# Designing a minibinder against a Bacillales GNAT acetyltransferase

A phenylalanine, set beside a proline on a helix and close to a glycine-rich loop, marks the site studied on this GNAT family N-acetyltransferase from Bacillales.

Target sequence: MAEEIKQGTNKFYVGEDENDPKAVITFKTADNNEIDIDHTGVSDEFGGQGLGKKLVYQVVDYARKNNLKIIASCPFAKDVLEKDDSVQDVYLG

Starting minibinder, 93 residues: QLNIEFSDKGLKRIRSIAESYVDQGRYSDAAMLFISAIVQAREEGVSDRMIRRLIDDKISFFVELGDPSYYNGVSAEAYRQYMEIYNDLMRKR

This is the structural model for those sequences.
């Protein structure tokens, strides 16, 4: 499986083309050092392999390295982050 | 067309049916099953403790899959009802 996660503009993605990714997580930057995860997508070919979850944790790592806080408008990202007590240093809701 | 029993046995039945949907690639149907059960439990006056368990089971089930596509076919109204119940019972931050 091509599991190399790459960084794009306000996103992390899997695939050869940032504009047509096999999997992607996007976020919007906001004032007050916050990012809002607004979309997570995984193509059917890559479904059921935990790739969406890996993308969410990529954003967590990014937020920690850049002293950002995370809001999750994306329902999937919200489920993942709400479940994990270890990310409460960056996850606001 | 399932009679939902809100007990340990009933929750296992819900999970078994959801697993069958996932085996068929019907991720949204599995999500609607859980969400419908949660909404129905609230309407029937099922204990808050049991509804929280059902919510936890739903979240754990789909976090383990790591596949965001389970939200693609969930109706906006059903998700709104679920989120009202979630916020009332599971709000923790």
């Amino acid at each position: 499986m091509a599991e190399e996660i790459k960084q794009g503009t306000n996103k992390f993605y899997v695939g050869e083309d940032e504009n047509d990714p096999k999997a992607v997580i996007t976020f919007k930057t906001a004032d007050n050092n916050e990012i809002d995860i607004d979309h997570t997508g995984v193509s059917d070919e890559f479904g059921g392999q935990g790739l969406g979850k890996k993308l969410v944790y990529q954003v967590v790592d990014y937020a920690r390295k850049n002293n950002l806080k995370i809001i999750a408008s994306c329902p999937f990202a919200k489920d993942v982050l709400e479940k994990d007590d270890s990310v409460q240093d960056v996850y606001l809701g | 067309q399932l009679n939902i029993e809100f007990s340990d046995k009933g929750l296992k039945r819900i999970r078994s049916i959801a697993e069958s949907y996932v085996d068929q690639g019907r991720y949204s149907d599995a999500a609607m099953l859980f969400i419908s059960a949660i909404v129905q439990a609230r309407e029937e006056g099922v204990s808050d403790r049991m509804i929280r368990r059902l919510i936890d089971d739903k979240i754990s089930f789909f976090v383990e899959l790591g596949d965001p596509s389970y939200y693609n076919g969930v109706s906006a109204e059903a998700y709104r009802q679920y989120m009202e119940i979630y916020n009332d019972l599971m709000r923790k931050r």

All structures and binding outcomes here come from computation, with nothing measured at the bench.

Initially the binder's Pro68, Tyr70 and Tyr71 gather around that phenylalanine, target Phe76. Each trial alters the incumbent, the best design so far. Changed residues always belong to the binder, and the partners they contact belong to the target.

## Trial 1

Ser60→Trp/Gly66→His replaces a helix 3 serine hydrogen-bonded to target Lys83 and a loop glycine that bonds backbone to backbone with Gly52. Given these changes, the variant is expected to fall short of the incumbent in binding the target. No reliable pose emerges; either larger side chain may crowd the interface.

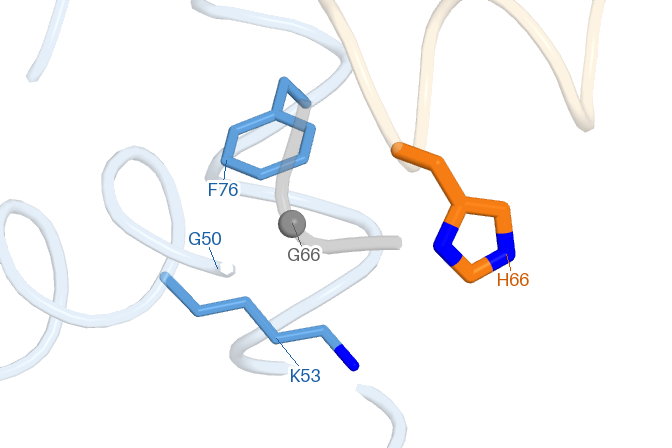
Gly66→His, with the old side chain gray, the new one orange, and target Gly50, Lys53 and Phe76 blue. The close-ups each come from a single predicted structure, whose polar contacts are dashed; the text counts only contacts that most of the models share.

## Trial 2

Asn72→Lys/Arg91→Leu changes a loop residue and a helix 4 residue, neither in steady contact with the target. Predicted binding versus the incumbent: much stronger. Both changes are carried forward.

The binder shifts. Lys72 forms a salt bridge with target Asp20 and hydrogen-bonds to the Pro21 backbone, while Leu91 rests against Lys78. Binder Tyr27 and Ser28 now reach target Asp44, whereas binder Lys58 and Ser60 release their partners. Charge pairing and nonpolar packing plausibly favor the new pose, though their contributions cannot be separated.

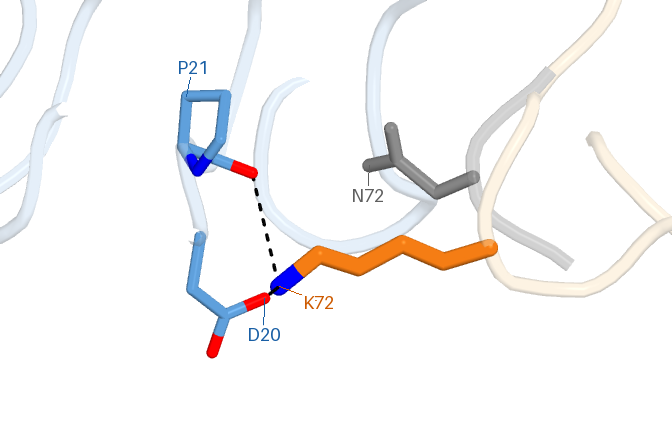
Asn72→Lys near target Asp20 and Pro21, with the old binder overlaid on the new pose.

## Trial 3

Pro68→Arg/Leu91→Phe replaces the loop proline nestled against target Thr40, Gly41, Val42, Gly52 and Phe76, and the leucine on Lys78. It would seem that this leaves predicted affinity far lower. Arg68 bonds to the Thr40 backbone but gives up Val42 and Gly52, and Phe91 finds no lasting partner. The compact proline ring probably fits this spot better.

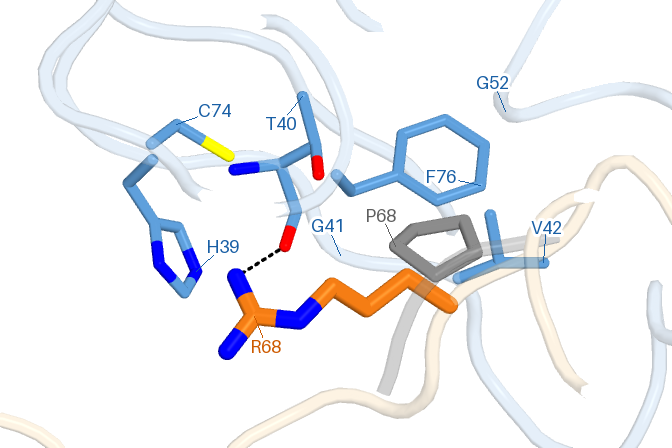
Pro68→Arg among target Thr40, Gly41, Val42 and Phe76.

## Trial 4

Ser28→Glu/Ile59→Thr/Val63→Glu/Tyr71→Met alters a serine bonded to target Asp44, helix 3 residues covering Pro75, Phe76, Asp79 and Val80, and a tyrosine on Pro21, Val24 and Gly41. Next to the incumbent, the variant is predicted to bind far worse. Its placement is uncertain, but the glutamates may be repelled by target Asp44 and Asp79.

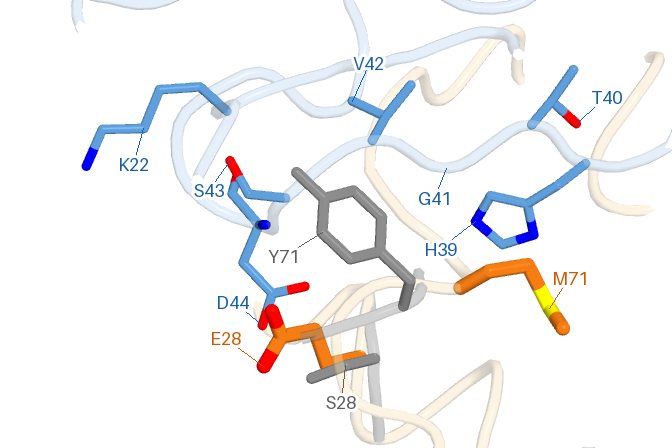
Tyr71→Met and Ser28→Glu overlaid on the earlier pose, with target Lys22, Gly41 and Asp44.

## Trial 5

Gly66→Leu/Ser69→Thr/Tyr70→His/Lys72→Asn reworks the binder's loop. Gly66 bonds to the Gly52 and Lys53 backbones, Ser69 grazes Thr40 through Val42, Tyr70 lies on Val42, Ser43 and Gly47, and Lys72 pairs with Asp20. Given these changes, binding is expected to fall far short of the incumbent's. No clear pose results; losing the salt bridge is one possible cause.

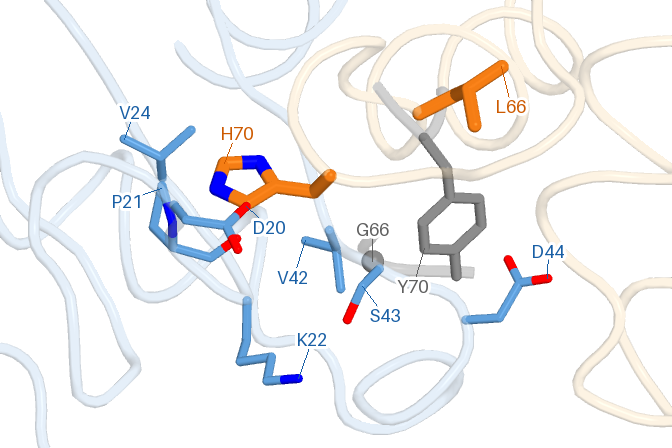
Tyr70→His and Gly66→Leu overlaid on the earlier pose, with target Val42, Ser43 and Asp44.

## Trial 6

Tyr70→Ile/Lys72→Asp removes the ring on target Val42, Ser43 and Gly47 and reverses the charge facing Asp20. Modelled binding versus the incumbent: much weaker. Neither new residue holds a contact, and the binder shifts, regaining starting contacts through its Lys58 and Ser60 while losing its Tyr27 packing. Repulsion between binder Asp72 and target Asp20 may contribute.

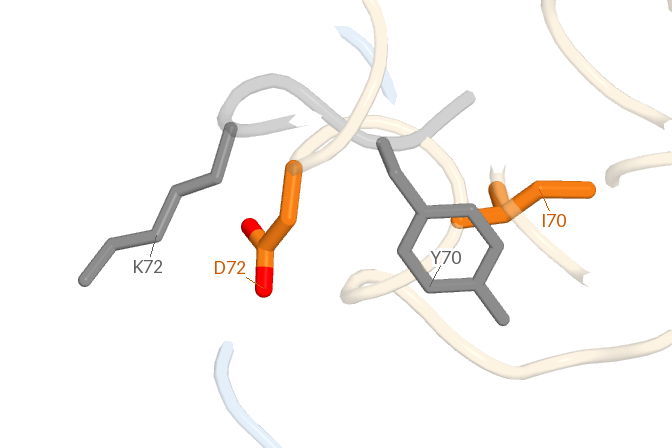
Tyr70→Ile and Lys72→Asp, with the old binder overlaid on the new pose and no target residue near enough to draw.

## Trial 7

Tyr27→Leu/Ser28→Arg/Lys72→Trp/Tyr86→Lys changes the helix 2 pair at target Asp44, the lysine at Asp20 and a helix 4 tyrosine on Pro75. These changes would seem to leave computed affinity far lower. The binder cannot be placed reliably, perhaps because separate parts of the interface are disturbed together.

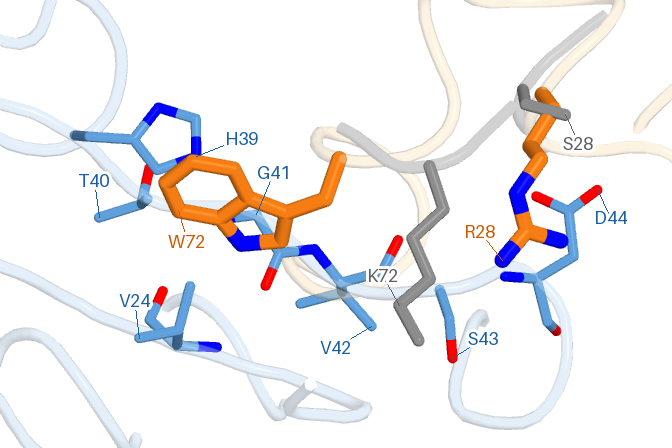
Lys72→Trp and Ser28→Arg overlaid on the earlier pose, with target Val24, Val42 and Asp44.

## Trial 8

Tyr27→Phe/Asp67→Leu alters a tyrosine lying on target Asp44, Gly47 and Gly48, and a loop aspartate hydrogen-bonded to the backbones of Gly48, Gln49, Leu51 and Gly52. Next to the incumbent, the variant is predicted to bind far worse. Its pose is unresolved. Both changes remove polar groups, which may suit the target's exposed backbone poorly.

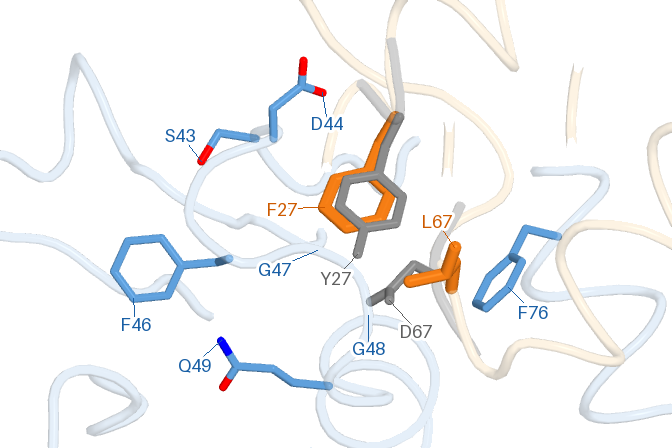
Asp67→Leu and Tyr27→Phe overlaid on the earlier pose, with target Asp44, Gly47, Gly48 and Gln49.

## Trial 9

Asp67→Glu/Pro68→Asp lengthens the acid at the target's glycine-rich loop and replaces the proline between Val42 and Phe76. Given this pair, the variant is expected to trail the incumbent in binding. Glu67 still bonds to the loop backbone, while Asp68 bonds to Thr40 but loses Gly41, Val42 and Gly52. A charge beside the Phe76 ring is probably unfavorable.

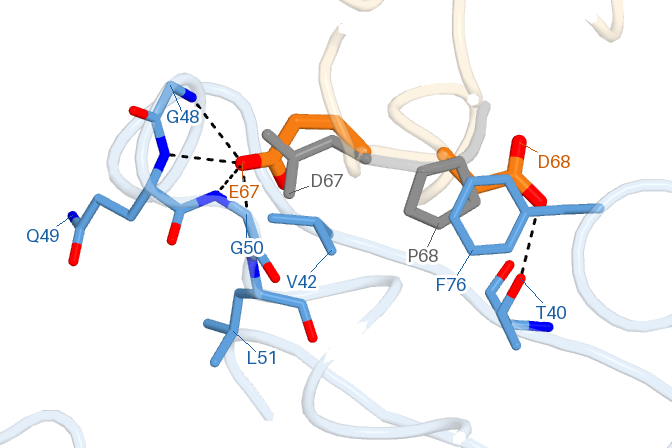
Asp67→Glu and Pro68→Asp with target Thr40, Gly48, Gln49, Gly50 and Phe76.

## Trial 10

Gln1→Asn/Val22→Ala shortens the binder's first residue and one in helix 1, both without steady target contacts. Predicted binding versus the incumbent: much weaker. No dependable pose is found, and the contacts do not explain the result.

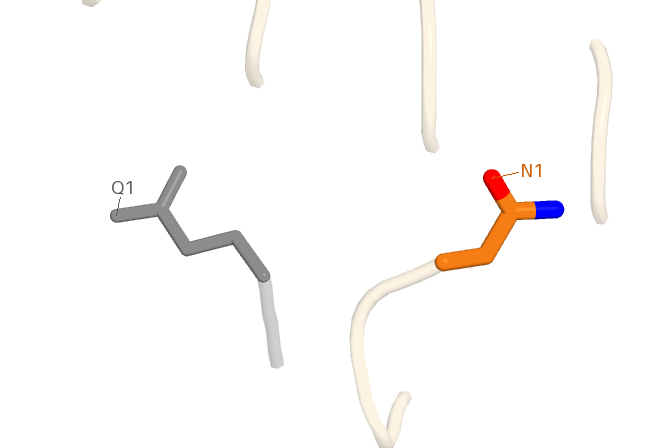
Gln1→Asn overlaid on the earlier pose, with no target residue near enough to draw.

## Trial 11

Lys72→Met/Tyr82→Trp replaces the partner of target Asp20 and a helix 4 tyrosine that only brushes Pro75. It would seem that this leaves modelled affinity lower. Met72 spreads over Pro21 through Val24 and Gly41 through Ser43, and Trp82 settles on Pro75. The added packing apparently fails to offset losing the salt bridge and some contacts of binder Val63 and Asp67.

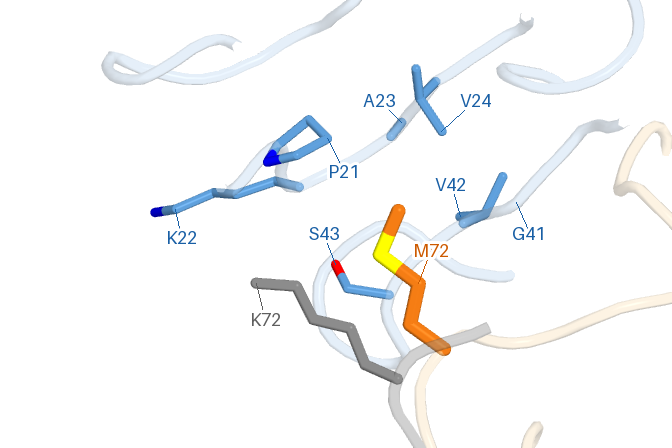
Lys72→Met with target Pro21 through Val24 and Gly41 through Ser43.

## Trial 12

Asp67→Gly/Ser69→Glu removes the side chain bonded to the target's glycine-rich loop and changes a serine skimming Thr40 through Val42. Beside the incumbent, this variant is predicted to bind far worse. Gly67 only grazes Phe76, as Glu69 does Val42, and binder Tyr27 and Tyr71 lose contacts. Greater loop flexibility or the relocated charge could be responsible.

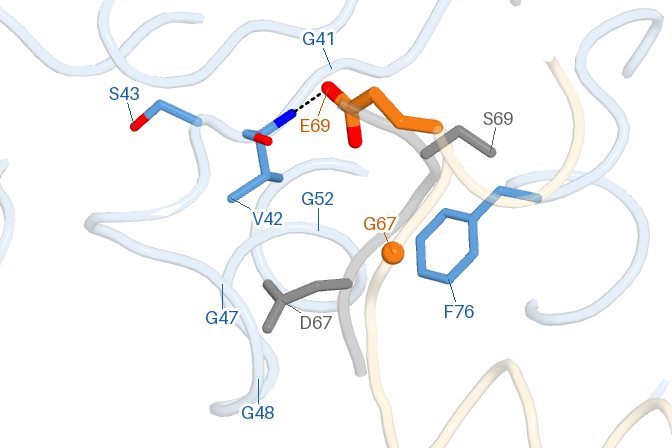
Asp67→Gly and Ser69→Glu with target Val42, Gly48, Gly52 and Phe76.

## Trial 13

Gly66→Ser/Pro68→Ser/Tyr70→Lys/Tyr71→Pro changes loop residues whose partners include target Gly52, Phe76, Ser43 and Pro21, respectively. Given these changes, binding is expected to fall short of the incumbent's. Ser66 keeps the backbone bonds and Ser68 bonds to Val42, but Lys70 moves to His39 and Pro71 makes only glancing contact. Lost ring packing against target Phe76 and Pro21 is a plausible cost.

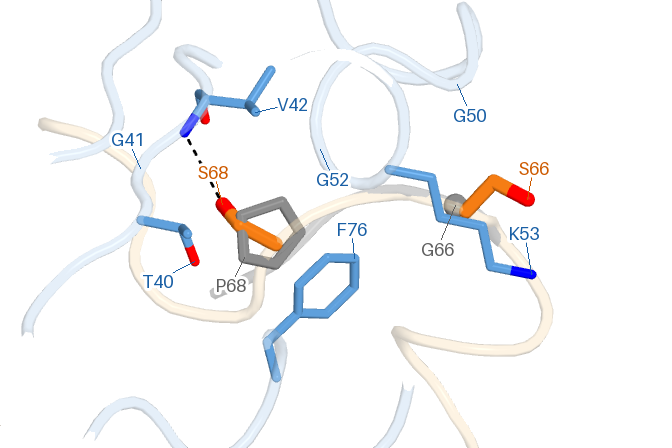
Pro68→Ser and Gly66→Ser with target Val42, Gly52, Lys53 and Phe76.

## Trial 14

Arg26→Tyr/Tyr27→Thr/Ile59→Asn/Asp67→Leu replaces an arginine grazing target Asp44, the tyrosine and aspartate at the glycine-rich loop, and an isoleucine on Pro75 and Asp79. Computed binding versus the incumbent: much weaker. The complex has no trustworthy arrangement; reduced packing or a nonpolar side chain facing target backbone could each contribute.

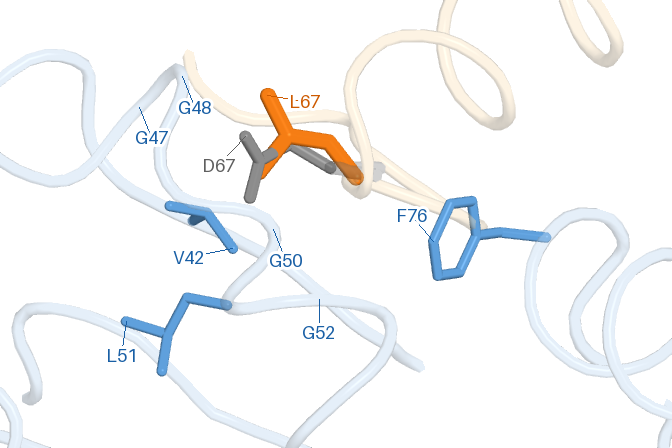
Asp67→Leu overlaid on the earlier pose, with target Gly48, Gly50, Leu51 and Gly52.

## Trial 15

Tyr27→Glu/Asp67→Pro/Lys72→His/Tyr79→Trp alters the partners of target Asp44, the glycine-rich loop and Asp20, plus a helix 4 tyrosine that scarcely reaches His39. This would seem to leave predicted affinity far lower. With the pose uncertain, possible causes include an acid near target Asp44 and a mostly neutral histidine opposite Asp20.

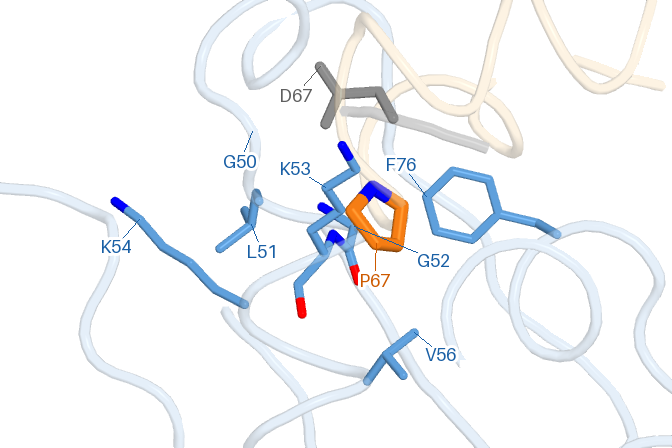
Asp67→Pro overlaid on the earlier pose, with target Gly50, Leu51, Gly52 and Phe76.

## Trial 16

Ile59→Tyr/Val63→Tyr/Tyr70→Lys/Tyr71→Val enlarges the branched residues against the target's Phe76 helix and replaces the tyrosines on Val42 and Pro21. Next to the incumbent, the variant is modelled as binding far worse. No convincing pose appears. The new rings may be too bulky between the helices, and valine lacks tyrosine's reach.

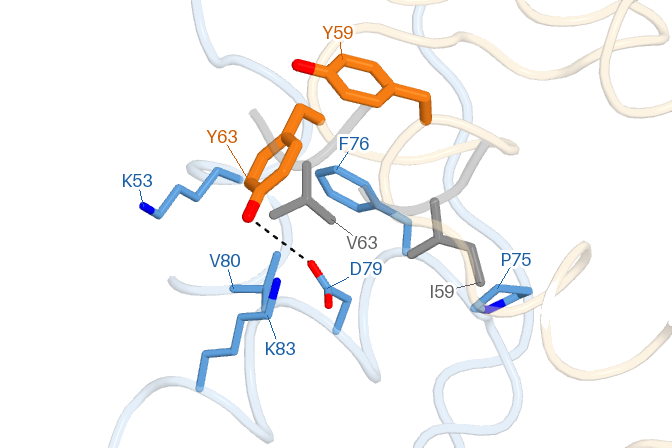
Val63→Tyr and Ile59→Tyr with target Pro75, Phe76, Asp79 and Val80.

## Trial 17

Val39→Ile/Lys58→Met/Ser69→Gly/Tyr82→Phe changes two helical residues without steady contacts, the serine skimming target Thr40 through Val42, and the tyrosine brushing Pro75. Given these changes, the variant is expected to surpass the incumbent in binding the target. All four are carried forward.

Phe82 now sits against Pro75, while Ile39, Met58 and Gly69 have no steady partners. Binder Asp67 gains a bond to the Gly50 backbone, and binder Tyr71 reaches Lys22. A less polar ring may suit the proline, and glycine may let the loop settle, but no single change can be credited.

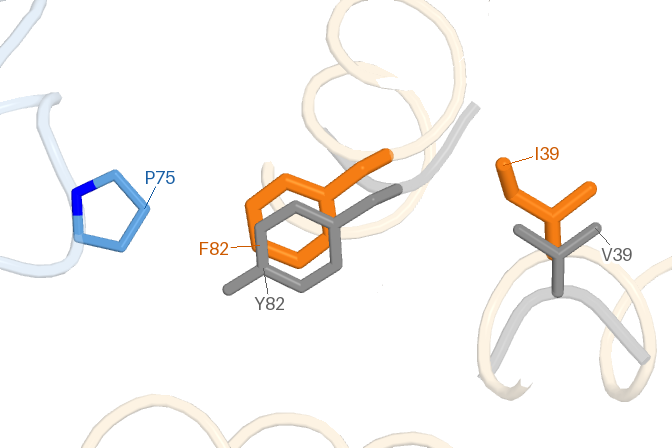
Tyr82→Phe and Val39→Ile, with target Pro75.

## Trial 18

Ile59→Val/Asp67→Arg/Lys72→Asn/Met83→Arg alters two residues on target Pro75, the aspartate bonded along Gly48 through Gly52, and the lysine at Asp20. Predicted binding versus the incumbent: much weaker. Val59 keeps its packing and Arg83 adds a bond to the Ser73 backbone, but the binder shifts, turning Arg67 and Asn72 toward Asp44 and losing its Tyr27 contacts there. Arginine may fit the glycine-rich loop poorly, and the salt bridge is gone.

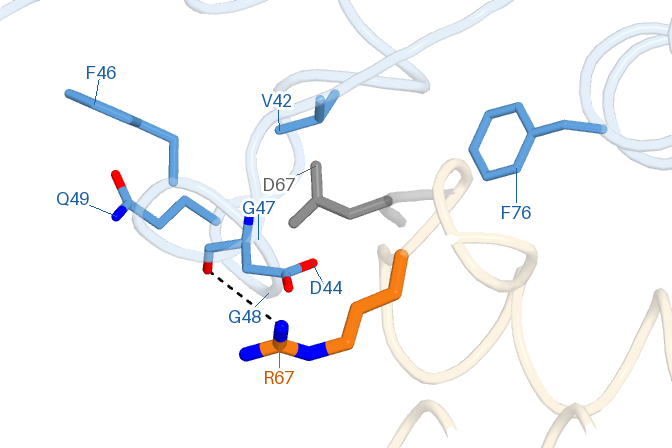
Asp67→Arg with target Asp44, Gly47, Gly48 and Gln49.

## Trial 19

Gly25→Gln/Asp67→Thr changes a loop glycine grazing target Asp44 and the aspartate bonded along Gly48 through Gly52. It would seem that this leaves predicted affinity about where it was, so the incumbent stays. Both new residues touch the target only lightly, and binder Tyr27 loses some contact. The aspartate's hydrogen bonds thus appear dispensable here, perhaps because threonine is also small and polar.

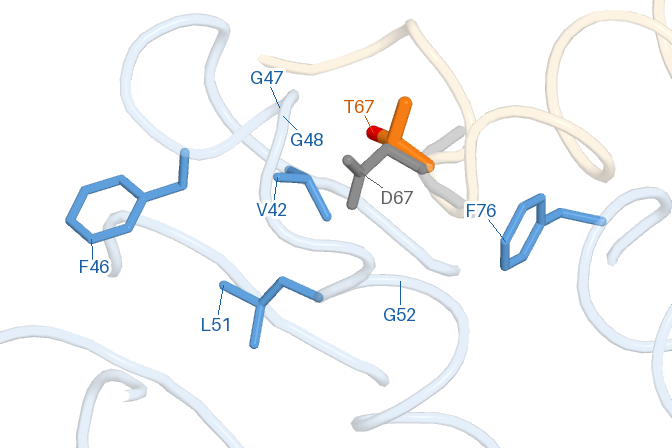
Asp67→Thr with target Val42, Gly47, Gly52 and Phe76.

## What the predictions favor

The best design comes from trial 17 and is predicted to bind far better than the start, with a confidently modelled interface. It carries Val39→Ile/Lys58→Met/Ser69→Gly/Asn72→Lys/Tyr82→Phe/Arg91→Leu.

Final sequence: QLNIEFSDKGLKRIRSIAESYVDQGRYSDAAMLFISAIIQAREEGVSDRMIRRLIDDMISFFVELGDPGYYKGVSAEAYRQFMEIYNDLMLKR

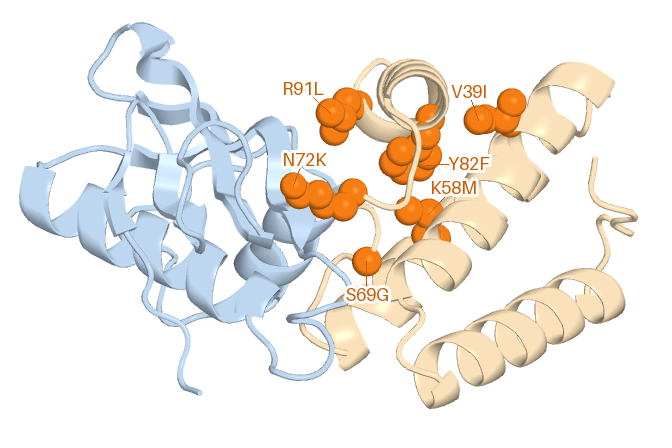
The final complex, with the target pale blue, the binder pale orange and side chains that differ from the start as orange spheres.

The predictions favor a binder loop with Gly66 against the backbone of target Gly52 and Lys53, a small polar residue at 67, compact Pro68 on Phe76, aromatic Tyr71 across Pro21 and Val24, and positive Lys72 opposite Asp20. Around it, they favor binder Tyr27 and Ser28 at target Asp44, branched nonpolar Ile59 and Val63 against the Phe76 helix, Leu91 on Lys78, and hydrophobic cover for target Pro75 from binder Phe82, Met83 and Tyr86.

They disfavor replacing Lys72, charge at binder position 68, acids at 27, 28 or 63, bulky rings in helix 3, and leucine, proline, glycine or arginine at 67. Every trial combines changes, so each single-position preference remains an inference.